Side-chain changes in a minibinder against a bis(5'-nucleosyl)-tetraphosphatase

The target was the symmetrical bis(5'-nucleosyl)-tetraphosphatase from Halobacteroidaceae, or possibly one domain of it. Its site spanned helices and loops rich in charged side chains, with a tyrosine and a leucine offering a more hydrophobic patch.

Target sequence: MTEEEAIEKLKGLISEDRLEHVLAVKNEAVRLAKRFGVDVEKARWAGLLHDCAKGLSNNNLLQKAKEFGIVICDVYQDEPALLHAPVGAEIAKREFGIEDEVILKAIKVHTLGSSEMSTLDKVVFLADHIEPNRECETIDLLRKHIKKDTKGRTLNDAVRTACEDTIRYHLDLGETIHPQTIKTRNSLL

Starting binder, a helical design of 67 residues: SNEDELEFQARRRGLSREFLAALKAFVRSGGNPERERVYRSLVPSYPESKRAEVERFIEKVVEEVRQ

Predicted complex (target, then binder):
């Protein structure tokens, strides 16, 4: 499947605002992949497809997770929207023909991260947070920091900062924080 | 209503965490008029150059919640 064909398929699956987001994430993931020395084409595909399940309702996400054999823990019952990452990895495989497990893993962990992220996983995770259409003062500072540094230490610090921003966001709103977000953050100390 | 998608759109526009809390309260209430008044009361906290965008987004949310 060509990128153009995948984009046309995405138009039928996700909102216009989401499509703008995933195209921006794709471009940002390519830029970061070049900078941090990871496979550019894998970053492109992971970035493009990372939110392909975001058009699904919470009920449809739960249904798809069951159909795909994805374990639904209590946190996913409380916040079904978090399933879009693992469900999206399966949709990328089944509907977009992505067989590369490296790409599929980057999609699967893009929301919560993991304690064992590859450099590609980190690039895609970070691209989702800093793509240029986001308007956030904290993210603007992060973008400036990334621009100044060409060494890999900055990638880990940037991903940790994005996790910390997510944690602070949920604390400020009095919302549940998924334990994996904390584990991801702690793995990058 | 798709609270997750509305939250995403609000965050992309750089809207404050206070606005996001008000948005969620309005959506979760099914469009409660008191919640709508609180939500709209936040418009003046934005610079004048951004208020038209915030107002258009509020109208979009109200329309989607009330269908």
């Amino acid at each position: 499947m060509t990128e153009e064909e995948a984009i046309e398929k995405l138009k039928g699956l996700i909102s216009e605002d989401r499509l703008e987001h995933v195209l921006a994430v794709k471009n940002e993931a390519v830029r970061l992949a070049k900078r941090f020395g990871v496979d550019v084409e894998k970053a492109r595909w992971a970035g493009l497809l990372h939110d392909c399940a975001k058009g699904l309702s919470n009920n449809n996400l739960l249904q798809k997770a069951k159909e795909f054999g994805i374990v639904i823990c209590d946190v996913y019952q409380d916040e079904p929207a978090l399933l879009h990452a693992p469900v999206g990895a399966e949709i990328a495989k089944r509907e977009f023909g992505i067989e590369d497990e490296v790409i599929l893993k980057a999609i699967k962990v893009h929301t919560l991260g993991s304690s064992e992220m590859s450099t590609l996983d980190k690039v895609v995770f970070l691209a989702d947070h800093i793509e240029p259409n986001r308007e956030c003062e904290t993210i603007d500072l992060l973008r400036k920091h990334i621009k100044k540094d060409t060494k890999g230490r900055t990638l880990n610090d940037a991903v940790r900062t994005a996790c910390e921003d997510t944690i602070r966001y949920h604390l400020d709103l009095g919302e549940t924080i998924h334990p994996q977000t904390i584990k991801t953050r702690n793995s990058l100390l | 209503s798709n609270e997750d998608e509305l939250e995403f759109q609000a965050r992309r526009r750089g809207l404050s965490r206070e606005f996001l809390a008000a948005l969620k309260a309005f959506v979760r209430s099914g469009g409660n008029p008191e919640r709508e008044r609180v939500y709209r009361s936040l418009v003046p906290s934005y610079p004048e150059s951004k208020r038209a965008e915030v107002e258009r987004f509020i109208e979009k949310v109200v329309e989607e919640v009330r269908q």

Every structure and outcome described here was computed, and nothing was measured.

In the starting model, the binder's first helix laid F8 against target D17, R18 and H21, while binder R12 formed salt bridges with target E20 and E131. The second helix covered target Y169 and L173 and paired basic side chains with the acids around them. Each variant was made from, and compared with, the current lead, initially this design.

The first variant combined D4->N and K24->R and was predicted to be severely damaging. Binder D4 had formed salt bridges with target R18 and K54, and binder K24 with target E175. Asparagine removed a charge and arginine enlarged a basic side chain, but the variant could not be placed reliably on the target, and neither substitution could be singled out.

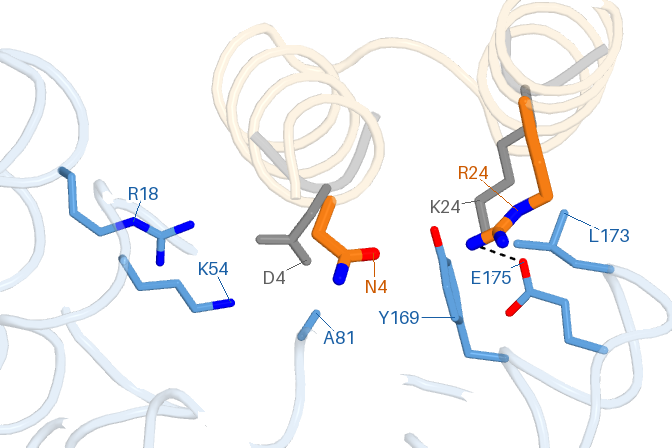
D4->N and K24->R near target R18, K54, L173 and E175, with old side chains in gray, new ones in orange and target residues in blue. Each close-up shows one of several predicted models, with close polar atoms joined by dashes; the discussion ignores those that don't recur across predictions.

L20->I, in the second helix, was predicted to be advantageous and gave a new current lead. Leucine had rested against target Y169, whereas isoleucine only grazed Y169 and L173. Branching closer to the backbone may have suited this hydrophobic patch, though such light contacts did not explain the gain.

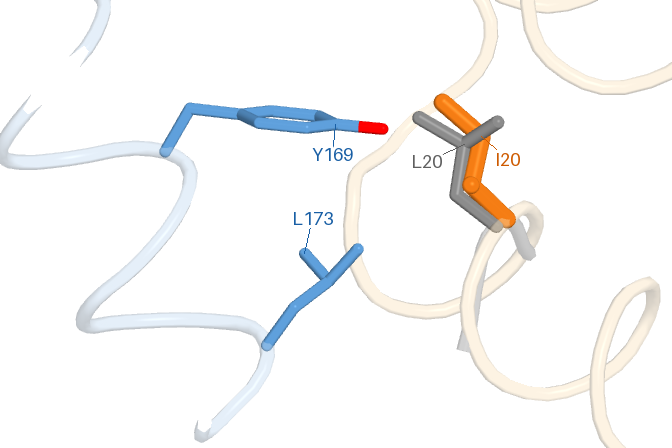
L20->I beside target Y169 and L173.

For F8->Y, the prediction was severely damaging. Phenylalanine had lain against target D17, R18 and H21, and with tyrosine no dependable binding arrangement emerged. The two differ by one hydroxyl, which suggested that this spot lacked either the room or a suitable partner for a polar tip.

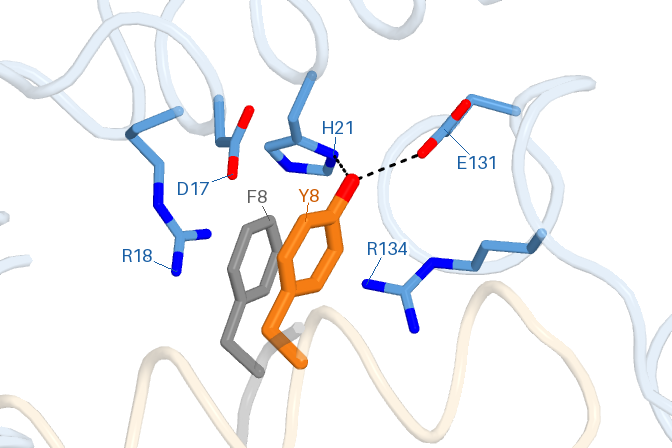
F8->Y among target D17, R18, H21, E131 and R134.

Pairing E5->I with F8->L was predicted to be highly damaging. Binder E5 had made a hydrogen bond to target S15 and a salt bridge to target R18, neither of which an isoleucine side chain can make. Leucine kept position 8 hydrophobic but gave up the flat ring. Either loss might explain why no convincing complex was modelled.

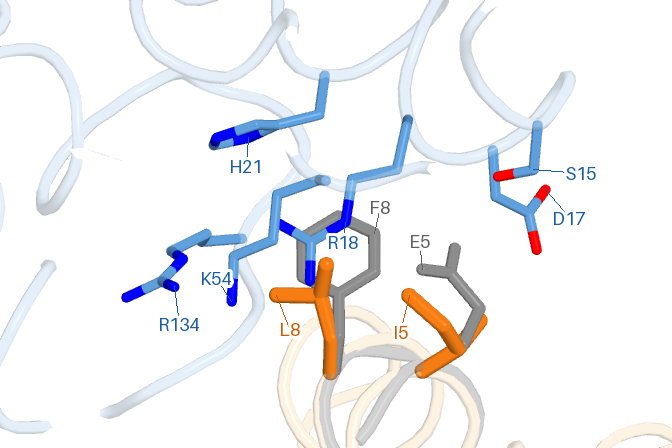
E5->I and F8->L laid onto the earlier design's pose, near target S15, D17, R18 and H21.

E7->H with R28->V was predicted to be tolerated, an essentially neutral change that was not carried forward. Histidine kept the hydrogen bond to target Y169 and removed a negative charge near target E175, while valine gave up the arginine's faint contact with E175. Small gains and losses may have cancelled, as binder R11 also took over from binder R17 in pairing with target D165.

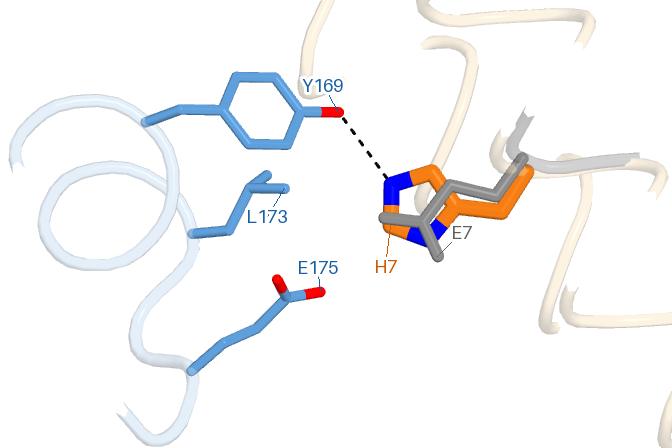
E7->H near target Y169, L173 and E175.

The variant carrying R12->Q and K24->R was predicted to be damaging. Glutamine at binder position 12 kept the backbone hydrogen bond to target E135 and hydrogen-bonded to target E131, but lost both salt bridges and the contact with target H21. Binder R24 still paired with target E175, without the lysine's packing against L173. Losing a positive charge between two acids was a plausible cause, although the substitutions were not tested separately.

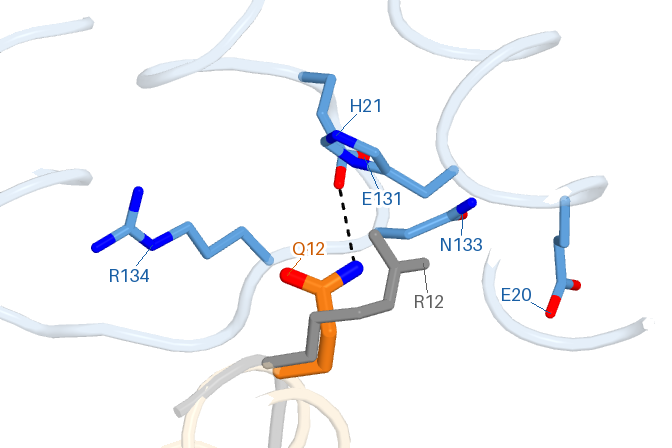
R12->Q among target E20, H21, E131, N133 and R134.

E7->K was predicted to be advantageous, and it joined I20 in the current lead. The binder's glutamate had hydrogen-bonded to target Y169 but sat close to the like charge of target E175. Lysine gave up that bond and formed a salt bridge with E175. Turning repulsion into attraction probably outweighed the loss, and the largely uncharged histidine tried earlier had made no such bridge.

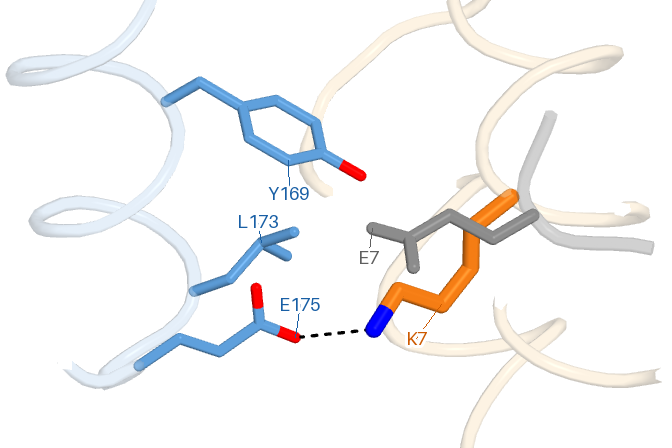
E7->K near target Y169, L173 and E175.

The substitution F8->E came out as severely damaging in the prediction. Glutamate exchanged the ring's packing against target R18 and H21 for salt bridges with target R18 and K54. Meanwhile binder R12 left target E20 and E131 for target D17. The new charge pairs apparently could not make up for the missing ring and the disturbance next to it.

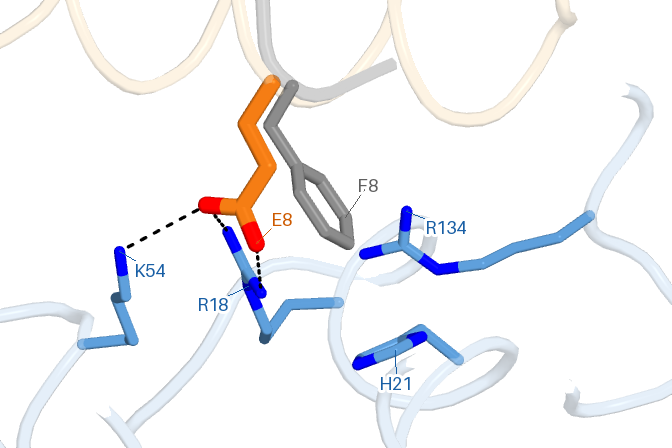
F8->E among target R18, H21, K54 and R134.

Together, R13->I and E53->R were predicted to be damaging. Binder position 13 only brushed target E135 before and after, while arginine at position 53, in the fourth helix, replaced a repulsion with a salt bridge to E135. These seemingly favorable contacts did not account for the result.

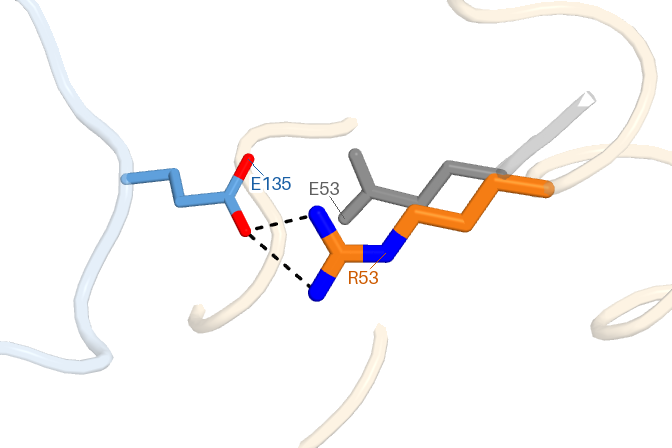
E53->R beside target E135.

F8->I combined with R12->H was predicted to be strongly damaging. Binder F8 and R12 had both leaned on target H21, with R12 also reaching target E20 and E131, and the variant had no trustworthy placement. Isoleucine lacks an aromatic face, and histidine lacks arginine's reach and steady charge, so either could have been responsible.

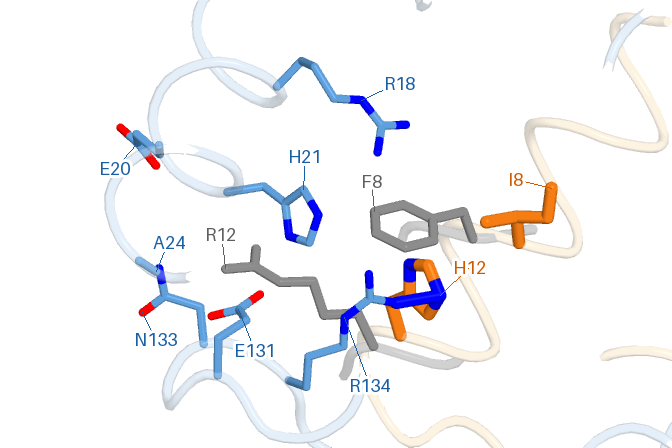
F8->I and R12->H near target R18, E20, H21 and E131.

A variant with F8->A and R11->K was predicted to be severely damaging. Alanine removed the ring that had met target R18 and H21. Lysine kept the charge of binder R11, but not the flat guanidinium group of a residue that had paired with target D165 and lain against Y169. The modelled complex was too uncertain to show new contacts.

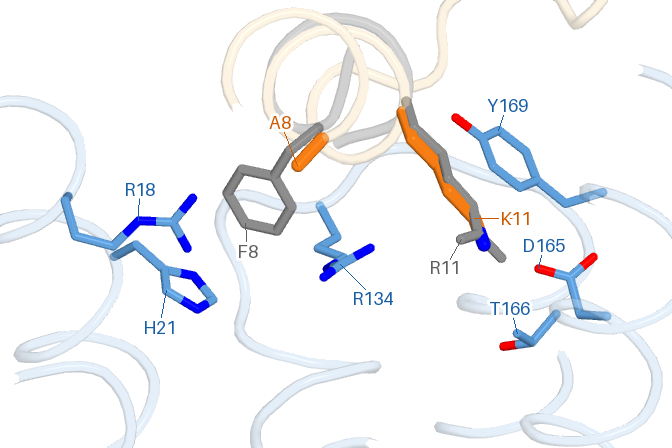
F8->A and R11->K near target R18, H21, D165 and Y169.

Introducing Q9->F and I20->Y was predicted to be highly damaging. Binder F9 touched target R18 as well as D17, which the glutamine had already contacted. Binder Y20 met only target L173, whereas isoleucine in the current lead sat against both Y169 and L173. Binder R17 also lost its salt bridge to target D165. The larger rings may have shifted the fit, but their separate effects were unknown.

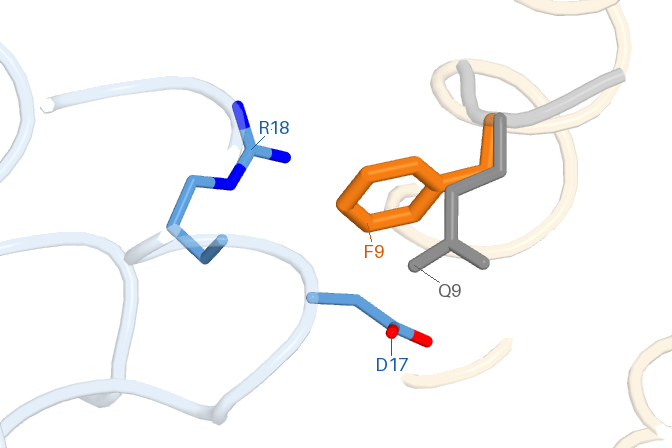
Q9->F beside target D17 and R18.

G14->D, in the loop after the binder's first helix, was predicted to be severely damaging. Glycine had made a backbone-to-backbone hydrogen bond with target E135, and the variant found no credible position on the target. Aspartate probably brought a negative charge too near that glutamate, or strained a turn that relied on glycine's flexibility.

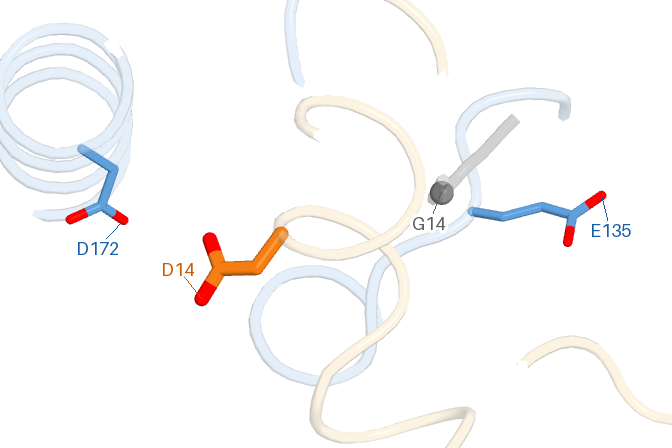
G14->D laid onto the earlier design's pose, near target E135 and D172.

R17->Y with E18->P was predicted to be advantageous, and both entered the current lead. Binder R17 had formed salt bridges with target D165 and D172. Tyrosine instead hydrogen-bonded to D165 and nestled against target R168, Y169 and D172, while binder K7 and A21 gained contact with target L173. Position 18 made no lasting target contact in either form, though proline may have steadied the start of the second helix. The gain could be assigned only to the pair.

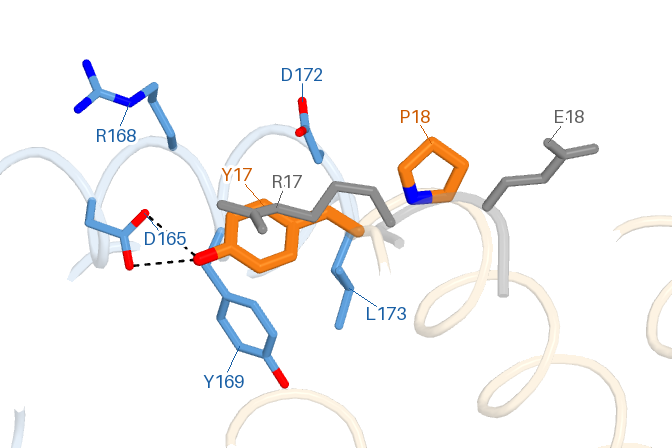
R17->Y and E18->P near target D165, R168, Y169, D172 and L173.

The prediction for R11->Y with Y39->F was advantageous, and this variant became the current lead. Binder R11 had paired with target D165, but close to the positive charge of target R134. Tyrosine gave up that salt bridge, stayed against target Y169, and both hydrogen-bonded to and lay along R134. Relief of repulsion was a plausible benefit. Binder position 39, in the third helix, had no steady target contact, but an effect through the fold could not be excluded.

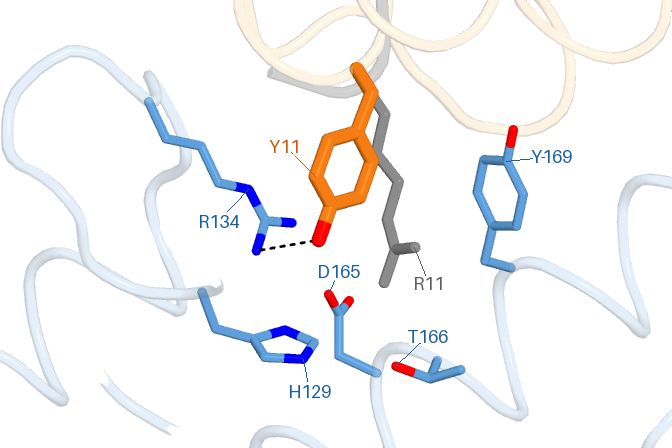
R11->Y among target H129, R134, D165, T166 and Y169.

I20->V was predicted to be strongly damaging. Valine still contacted target Y169 and L173, but binder K7 lost its packing with target L173, binder E5 its packing with target R18, and binder Y17 a hydrogen bond to target R134. Removing one carbon may have changed how the helices sat, although the local contacts hardly explained so large an effect.

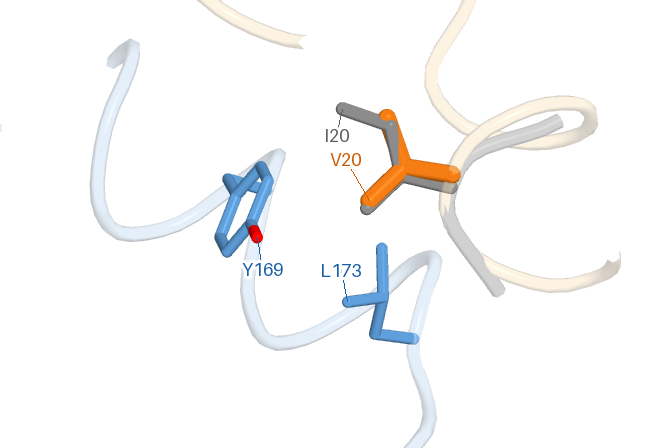
I20->V beside target Y169 and L173.

The best design overall carried E7->K, R11->Y, R17->Y, E18->P, L20->I and Y39->F. It was predicted to be far better than the start, with a confidently modelled interface.

Final sequence: SNEDELKFQAYRRGLSYPFIAALKAFVRSGGNPERERVFRSLVPSYPESKRAEVERFIEKVVEEVRQ

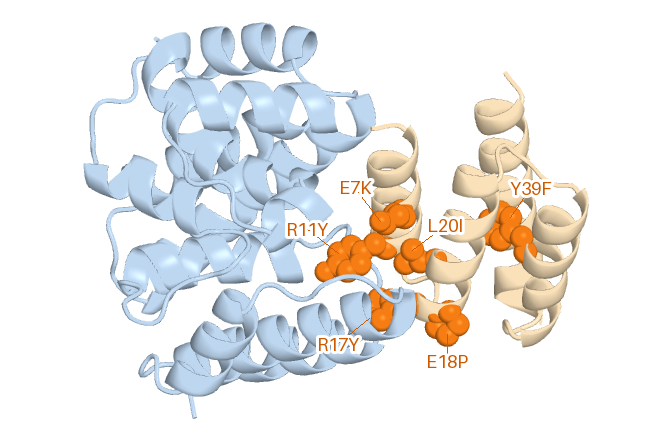
The whole final complex, with the target in pale blue, the binder in pale orange and side chains that differ from the start as orange spheres.

Against this target, the predictions favored phenylalanine at binder position 8, facing target R18 and H21, and glycine at 14, beside the backbone of target E135. Every variant that replaced either fared much worse, even with tyrosine at 8. Arginine at 12, bridging target E20 and E131, also appeared important, though it was changed only alongside other positions. Near target Y169, L173 and E175, the predictions preferred lysine at binder position 7 and isoleucine at 20, ahead of leucine and far ahead of valine. They also favored tyrosines at 11 and 17 that combined packing with hydrogen bonds, each introduced with a second substitution. They argued against placing an acid at 7, 8 or 14, and against assuming that an added salt bridge or a conservative substitution would be safe.